Fitting an antibody to a thioesterase surface

How can an antibody cover a surface where aromatic rings and prolines lie among charges of both signs? Burying the former sheds water favourably, while burying the latter is costly without a partner. That is the problem posed by this thioesterase domain-containing protein from Pseudomonadota.

Target: MDIPQGFRPLFRSSPFFDLLGPFYYRENSEGFTVGIRVEEKHTNARGIAHGGLFMALADIALGYNAAFSKDPPLKLVTTTMTTDFAGSAKIGDWLEAAVDIQKTGSRLVFANTYISAGEERVVRASASFLVLS

Starting antibody Fv: VH: DVQLQESGPSLVKPSQTLSLTCSVTGDTVDYGEWSWIRKFPGNRLEYMGYVGGDGSAKYNPSLKSRISITRDTSKNQYYLDLNSVTTEDTATYYCANLLKDYWGQGTLVTVSA VL: DIVLTQSPATLSVTPGNSVSLSCRASQSVRFFLHWYQQKSHESPRLLIKYSYERDSGIPSRFRGRGRGTRFRLSINSVETEDFGMYFCQQSKSRISTFGGGTKLEIK

All structures and outcomes here are computed predictions, untested by experiment. H: and L: mark the binder's heavy and light chains, each numbered sequentially; unprefixed residues are the target's. Each variant modifies the incumbent, the best design so far, and is judged against it.

1. H:Tyr31 rests on Pro22, and the backbone of L:Ser91 hydrogen-bonds to Arg8. Would you expect H:p.Tyr31Arg + L:p.Ser91Trp to help engagement? Result: No, it should hinder it severely. The model cannot place the binder reliably. Losing a ring against proline or crowding CDR-L3 could be responsible.

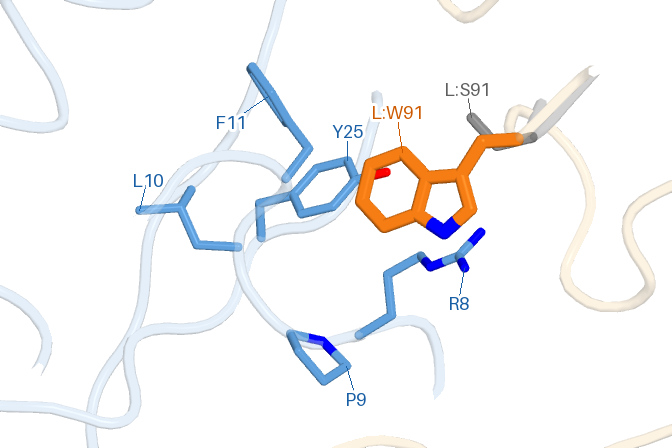
L:p.Ser91Trp beside target residues Arg8 to Phe11 and Tyr25, with the old side chain gray, the new orange and the target blue. Here and below, any dashes link polar atoms that lie close in one sampled model; the text follows the consensus of the predictions, so the two can differ.

2. H:Lys100 forms a salt bridge with Asp18; L:Tyr52 hydrogen-bonds to Asp71 and lies against Pro72 and Pro73. How might H:p.Lys100Gln + L:p.Tyr52Leu affect complex formation? Result: It is predicted to be strongly disfavoured. No dependable arrangement emerges. Glutamine cannot balance Asp18's charge, and leucine has no hydroxyl for Asp71; either loss might matter.

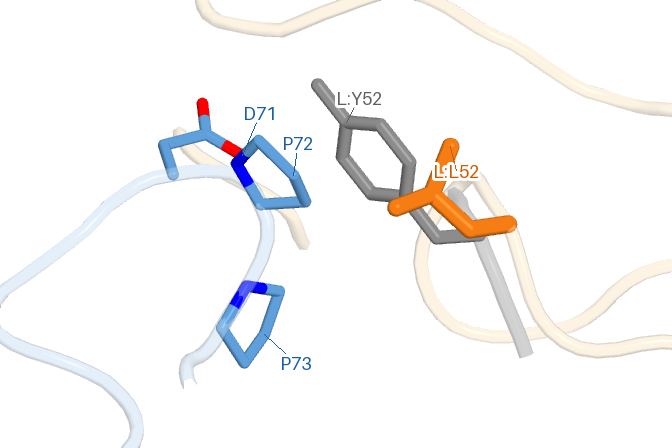
L:p.Tyr52Leu near Asp71, Pro72 and Pro73.

3. L:Lys92 pairs with Glu27, while L:Tyr52 meets Asp71 and both prolines. Would L:p.Tyr52Ser + L:p.Lys92Asn be expected to raise or lower binding? Result: Lower it sharply, most likely. Docking becomes uncertain, plausibly because serine covers little proline surface and asparagine forfeits the salt bridge.

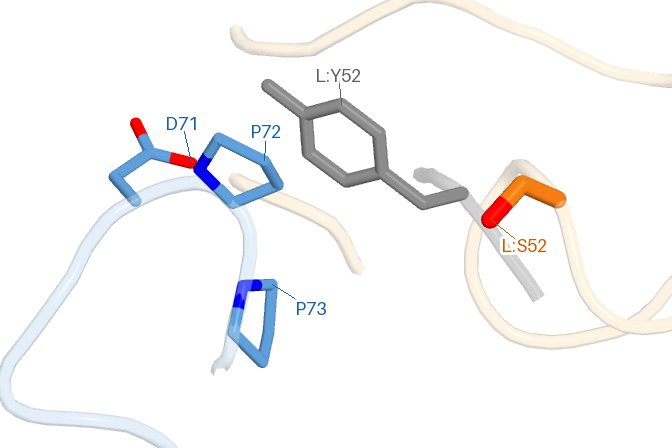
L:p.Tyr52Ser near Asp71, Pro72 and Pro73.

4. L:Tyr50 lies against Phe11 and Arg12 and hydrogen-bonds to Phe11's backbone; L:Ser91 bonds to Arg8. In brief, what should L:p.Tyr50Asn + L:p.Ser91Glu do? Result: It is expected to diminish binding greatly. With no trustworthy complex to inspect, the lost aromatic surface is one suspect and the added acid another.

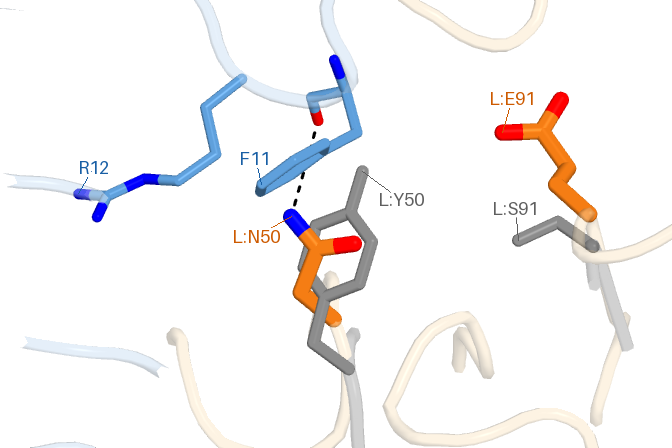
L:p.Tyr50Asn + L:p.Ser91Glu, with Phe11 and Arg12.

5. H:Lys100 pairs with Asp18, L:Tyr50 covers Phe11 and Arg12, and L:Arg94 bonds to Phe7's backbone while lying against the like-charged Arg8. Is the effect of H:p.Lys100Arg + L:p.Tyr50Phe + L:p.Arg94His on affinity positive, negative or null? Result: Positive, the model predicts, and this becomes the incumbent. H:Arg100 keeps the salt bridge, while L:Phe50 and L:His94 keep their packing but lose the hydrogen bonds. Relieving repulsion at Arg8 may explain the gain, although no swap is tested alone.

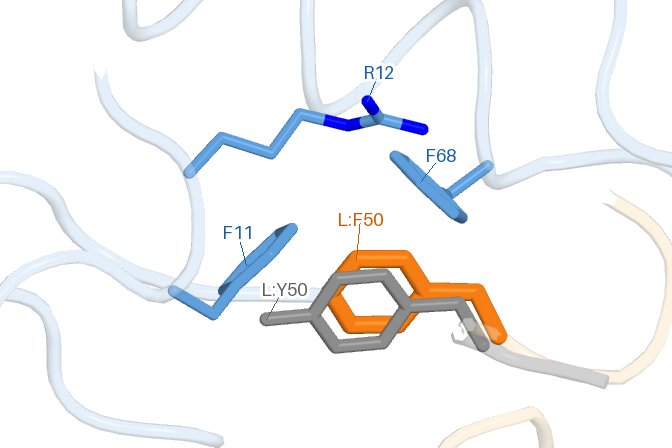
L:p.Tyr50Phe with Phe11, Arg12 and Phe68.

6. L:Phe31 touches Phe11 and Phe68, and L:Lys92 pairs with Glu27. Is binding preserved, improved or reduced following L:p.Phe31Tyr + L:p.Lys92Arg? Result: Roughly preserved, by prediction, so the incumbent stays. L:Tyr31 keeps Phe68, trades Phe11 for Asp71 and Pro73, and bonds to Lys70's backbone. L:Arg92 retains the salt bridge and adds a backbone bond to Arg8, while L:Phe32 reaches the target's Phe32. These new contacts apparently bring no net benefit.

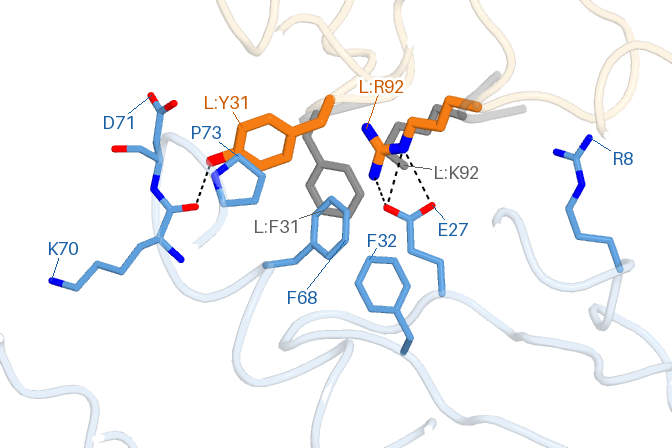
L:p.Phe31Tyr + L:p.Lys92Arg among Arg8, Glu27, Phe68, Lys70, Asp71 and Pro73.

7. L:Phe31 and L:Phe50 share Phe11, also touching Phe68 and Arg12 respectively. Would you expect L:p.Phe31Val + L:p.Phe50Trp to help engagement? Result: No, it should hinder it. L:Val31 meets Phe68 and Pro73 but leaves Phe11; L:Trp50 keeps both its partners. The larger ring may fit less comfortably, though the contacts do not settle the cause.

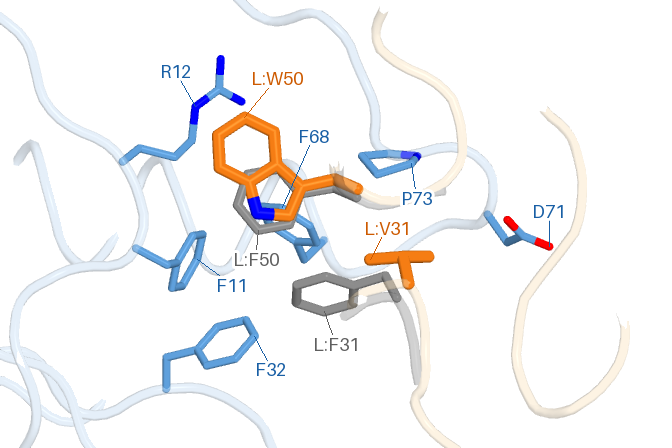
L:p.Phe31Val + L:p.Phe50Trp among Phe11, Arg12, Phe68 and Pro73.

8. L:Arg30 forms a salt bridge with Glu27, and the backbone of L:Ser93 bonds to Arg8. How might L:p.Arg30Gly + L:p.Ser93Thr affect complex formation? Result: It is predicted to be disfavoured. L:Thr93 keeps the bond and L:Phe32 reaches the target's Phe32, but L:Gly30 makes no lasting contact. Removing that long side chain seems the likelier cost.

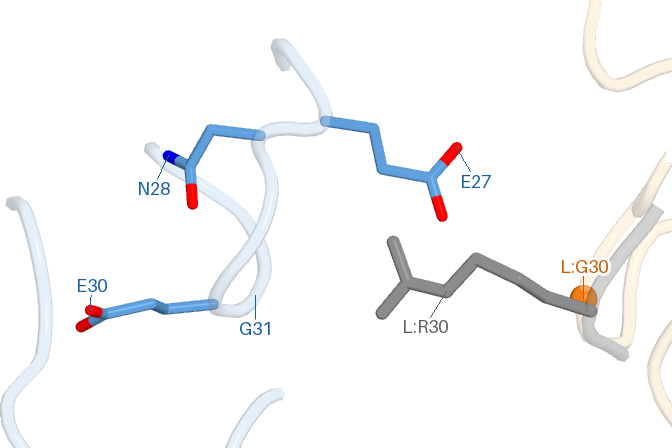
L:p.Arg30Gly near Glu27, Asn28, Glu30 and Gly31.

9. L:Phe31 contacts Phe11 and Phe68; L:Tyr52 bonds to Asp71 and covers Pro72 and Pro73. Would L:p.Phe31Pro + L:p.Tyr52Ile be expected to raise or lower binding? Result: Raise it, most likely, and both swaps carry forward. L:Pro31 meets Phe32 and Phe68, L:Ile52 keeps the prolines, and H:Arg100 gains Ser13. L:Arg30 leaves Glu27 for Asp71 and Phe68's backbone, suggesting that proline favourably reshapes CDR-L1. The tyrosine hydroxyl appears dispensable here, which casts suspicion on the lost charges in variants 2 and 3.

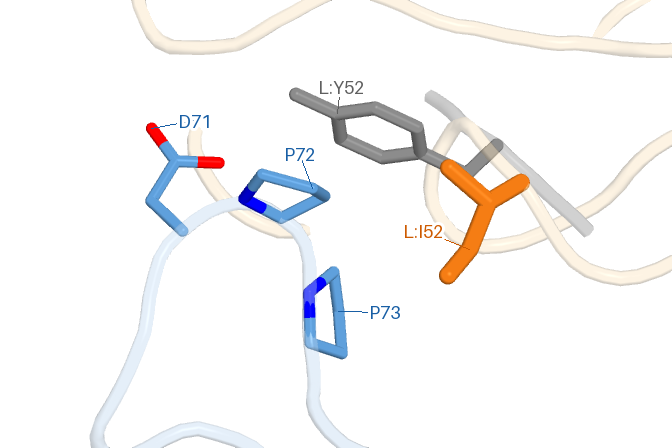
L:p.Tyr52Ile near Asp71, Pro72 and Pro73.

10. L:Phe32 sits against the target's Phe11 and Phe32, and L:Lys92 pairs with Glu27. In brief, what should L:p.Phe32Ile + L:p.Lys92Gln do? Result: It is expected to diminish binding greatly. The binder has no convincing placement. As in variant 3, Glu27 loses its lysine partner, though sacrificing an aromatic ring could matter equally.

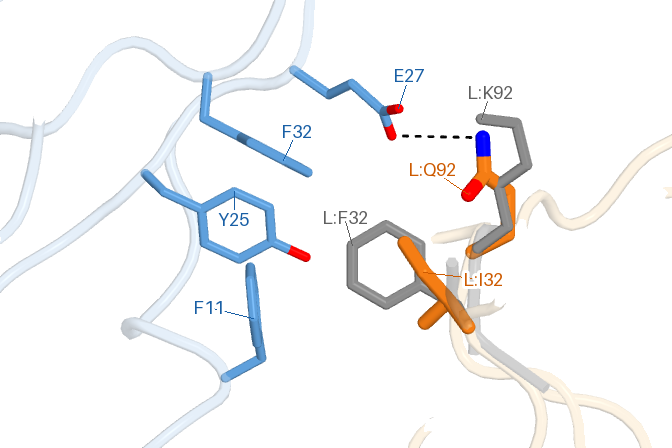
L:p.Phe32Ile + L:p.Lys92Gln among Phe11, Tyr25, Glu27 and Phe32.

11. H:Gly32 only grazes Pro9, as L:Ser91 now does Arg8. Is the effect of H:p.Gly32Asp + L:p.Ser91Lys on affinity positive, negative or null? Result: Predicted to be positive, giving a new incumbent. Both new residues remain marginal to the interface; H:Leu99 picks up Arg12 and H:Arg100 releases Ser13. These contacts do not explain the gain, which may be indirect.

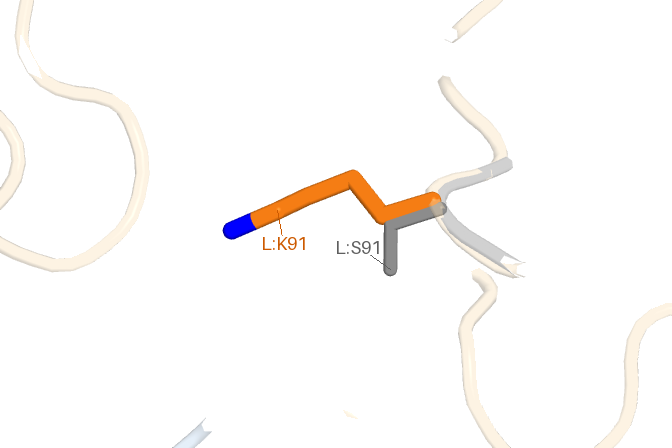
L:p.Ser91Lys, with no target residue close enough to draw.

12. H:Tyr31 rests on Pro22, while L:Arg30 touches Asp71 and bonds to Phe68's backbone. Is binding preserved, improved or reduced following H:p.Tyr31Leu + L:p.Arg30Trp? Result: Greatly reduced, the model predicts. No reliable complex forms. Pro22 again loses its aromatic partner, and rigid tryptophan may be unable to follow arginine's path to the backbone.

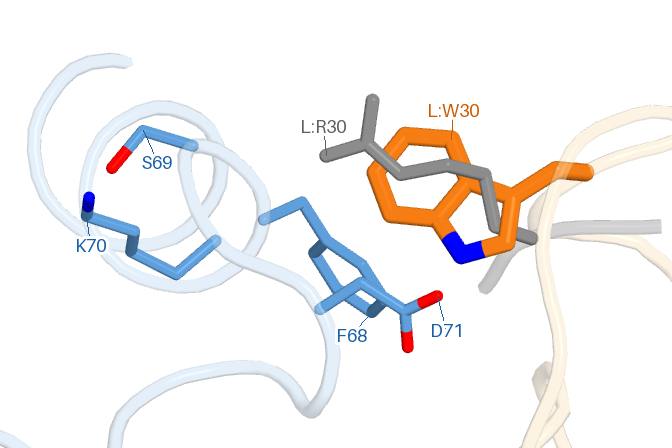
L:p.Arg30Trp near Phe68, Ser69, Lys70 and Asp71.

13. L:Phe50 now contacts Phe11, Arg12 and Phe68, while L:Lys91 just brushes Arg8. Would you expect L:p.Phe50Gln + L:p.Lys91Glu to help engagement? Result: No, it should hinder it severely. The binder's position becomes uncertain. Like variant 4, this combines an amide at L:50 with an acid at L:91, so their effects remain entangled.

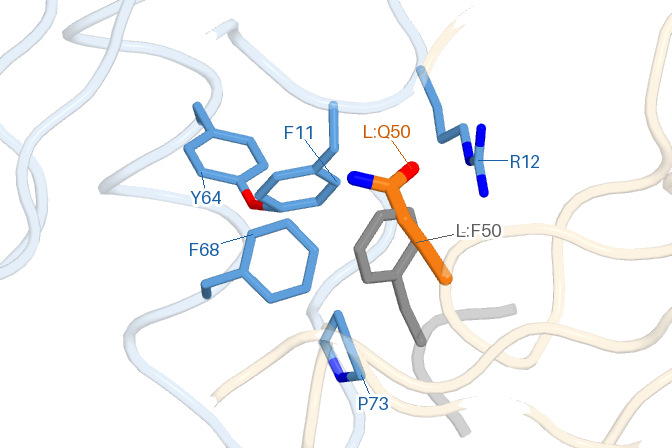
L:p.Phe50Gln among Phe11, Arg12, Tyr64, Phe68 and Pro73.

14. L:Arg30 meets Asp71 and Phe68's backbone, and L:Ser51 scarcely reaches Pro72 and Pro73. How might L:p.Arg30Lys + L:p.Ser51Met affect complex formation? Result: It is predicted to be favoured, and both swaps are kept. L:Lys30 preserves arginine's contacts, while L:Met51 covers both prolines, taking over Pro72 from L:Ile52. Better nonpolar coverage is the probable reason.

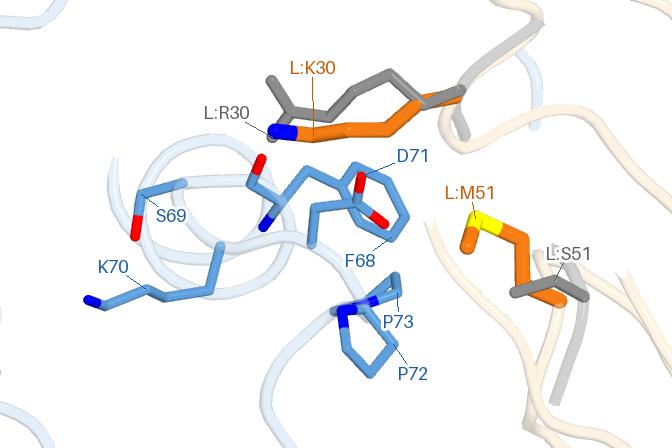
L:p.Arg30Lys + L:p.Ser51Met beside Phe68 and Ser69 to Pro73.

The best design overall is variant 14, which also carries the swaps of variants 5, 9 and 11. Its interface is modelled confidently, and its predicted binding is far better than the starting antibody's.

Final design: VH: DVQLQESGPSLVKPSQTLSLTCSVTGDTVDYDEWSWIRKFPGNRLEYMGYVGGDGSAKYNPSLKSRISITRDTSKNQYYLDLNSVTTEDTATYYCANLLRDYWGQGTLVTVSA VL: DIVLTQSPATLSVTPGNSVSLSCRASQSVKPFLHWYQQKSHESPRLLIKFMIERDSGIPSRFRGRGRGTRFRLSINSVETEDFGMYFCQQKKSHISTFGGGTKLEIK

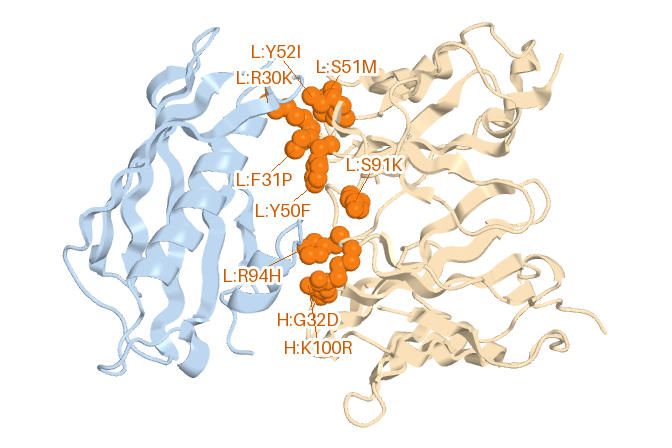
The final complex, with the target pale blue, the binder pale orange and side chains that differ from the start as orange spheres.

What, then, does this target want? The predictions favour a nonpolar centre: phenylalanines at L:32 and L:50 around Phe11, supported by H:Leu99, with L:Pro31 against Phe68. They also favour covering the target's prolines, with H:Tyr31 on Pro22 and L:Met51 and L:Ile52 at Pro72 and Pro73.

Around that centre, they favour basic side chains at H:100 for Asp18, L:92 for Glu27 and L:30 for Asp71 and Phe68's backbone. The acids H:Glu33 and L:Glu53 pair with Arg8 and Arg12 in the model, though neither is varied. Histidine appears preferable to arginine at L:94, beside Arg8.

The predictions argue against neutralising those basic residues, removing the rings at H:31, L:32 or L:50, and putting glutamate or tryptophan at L:91. Because every variant combines swaps, each preference remains an inference.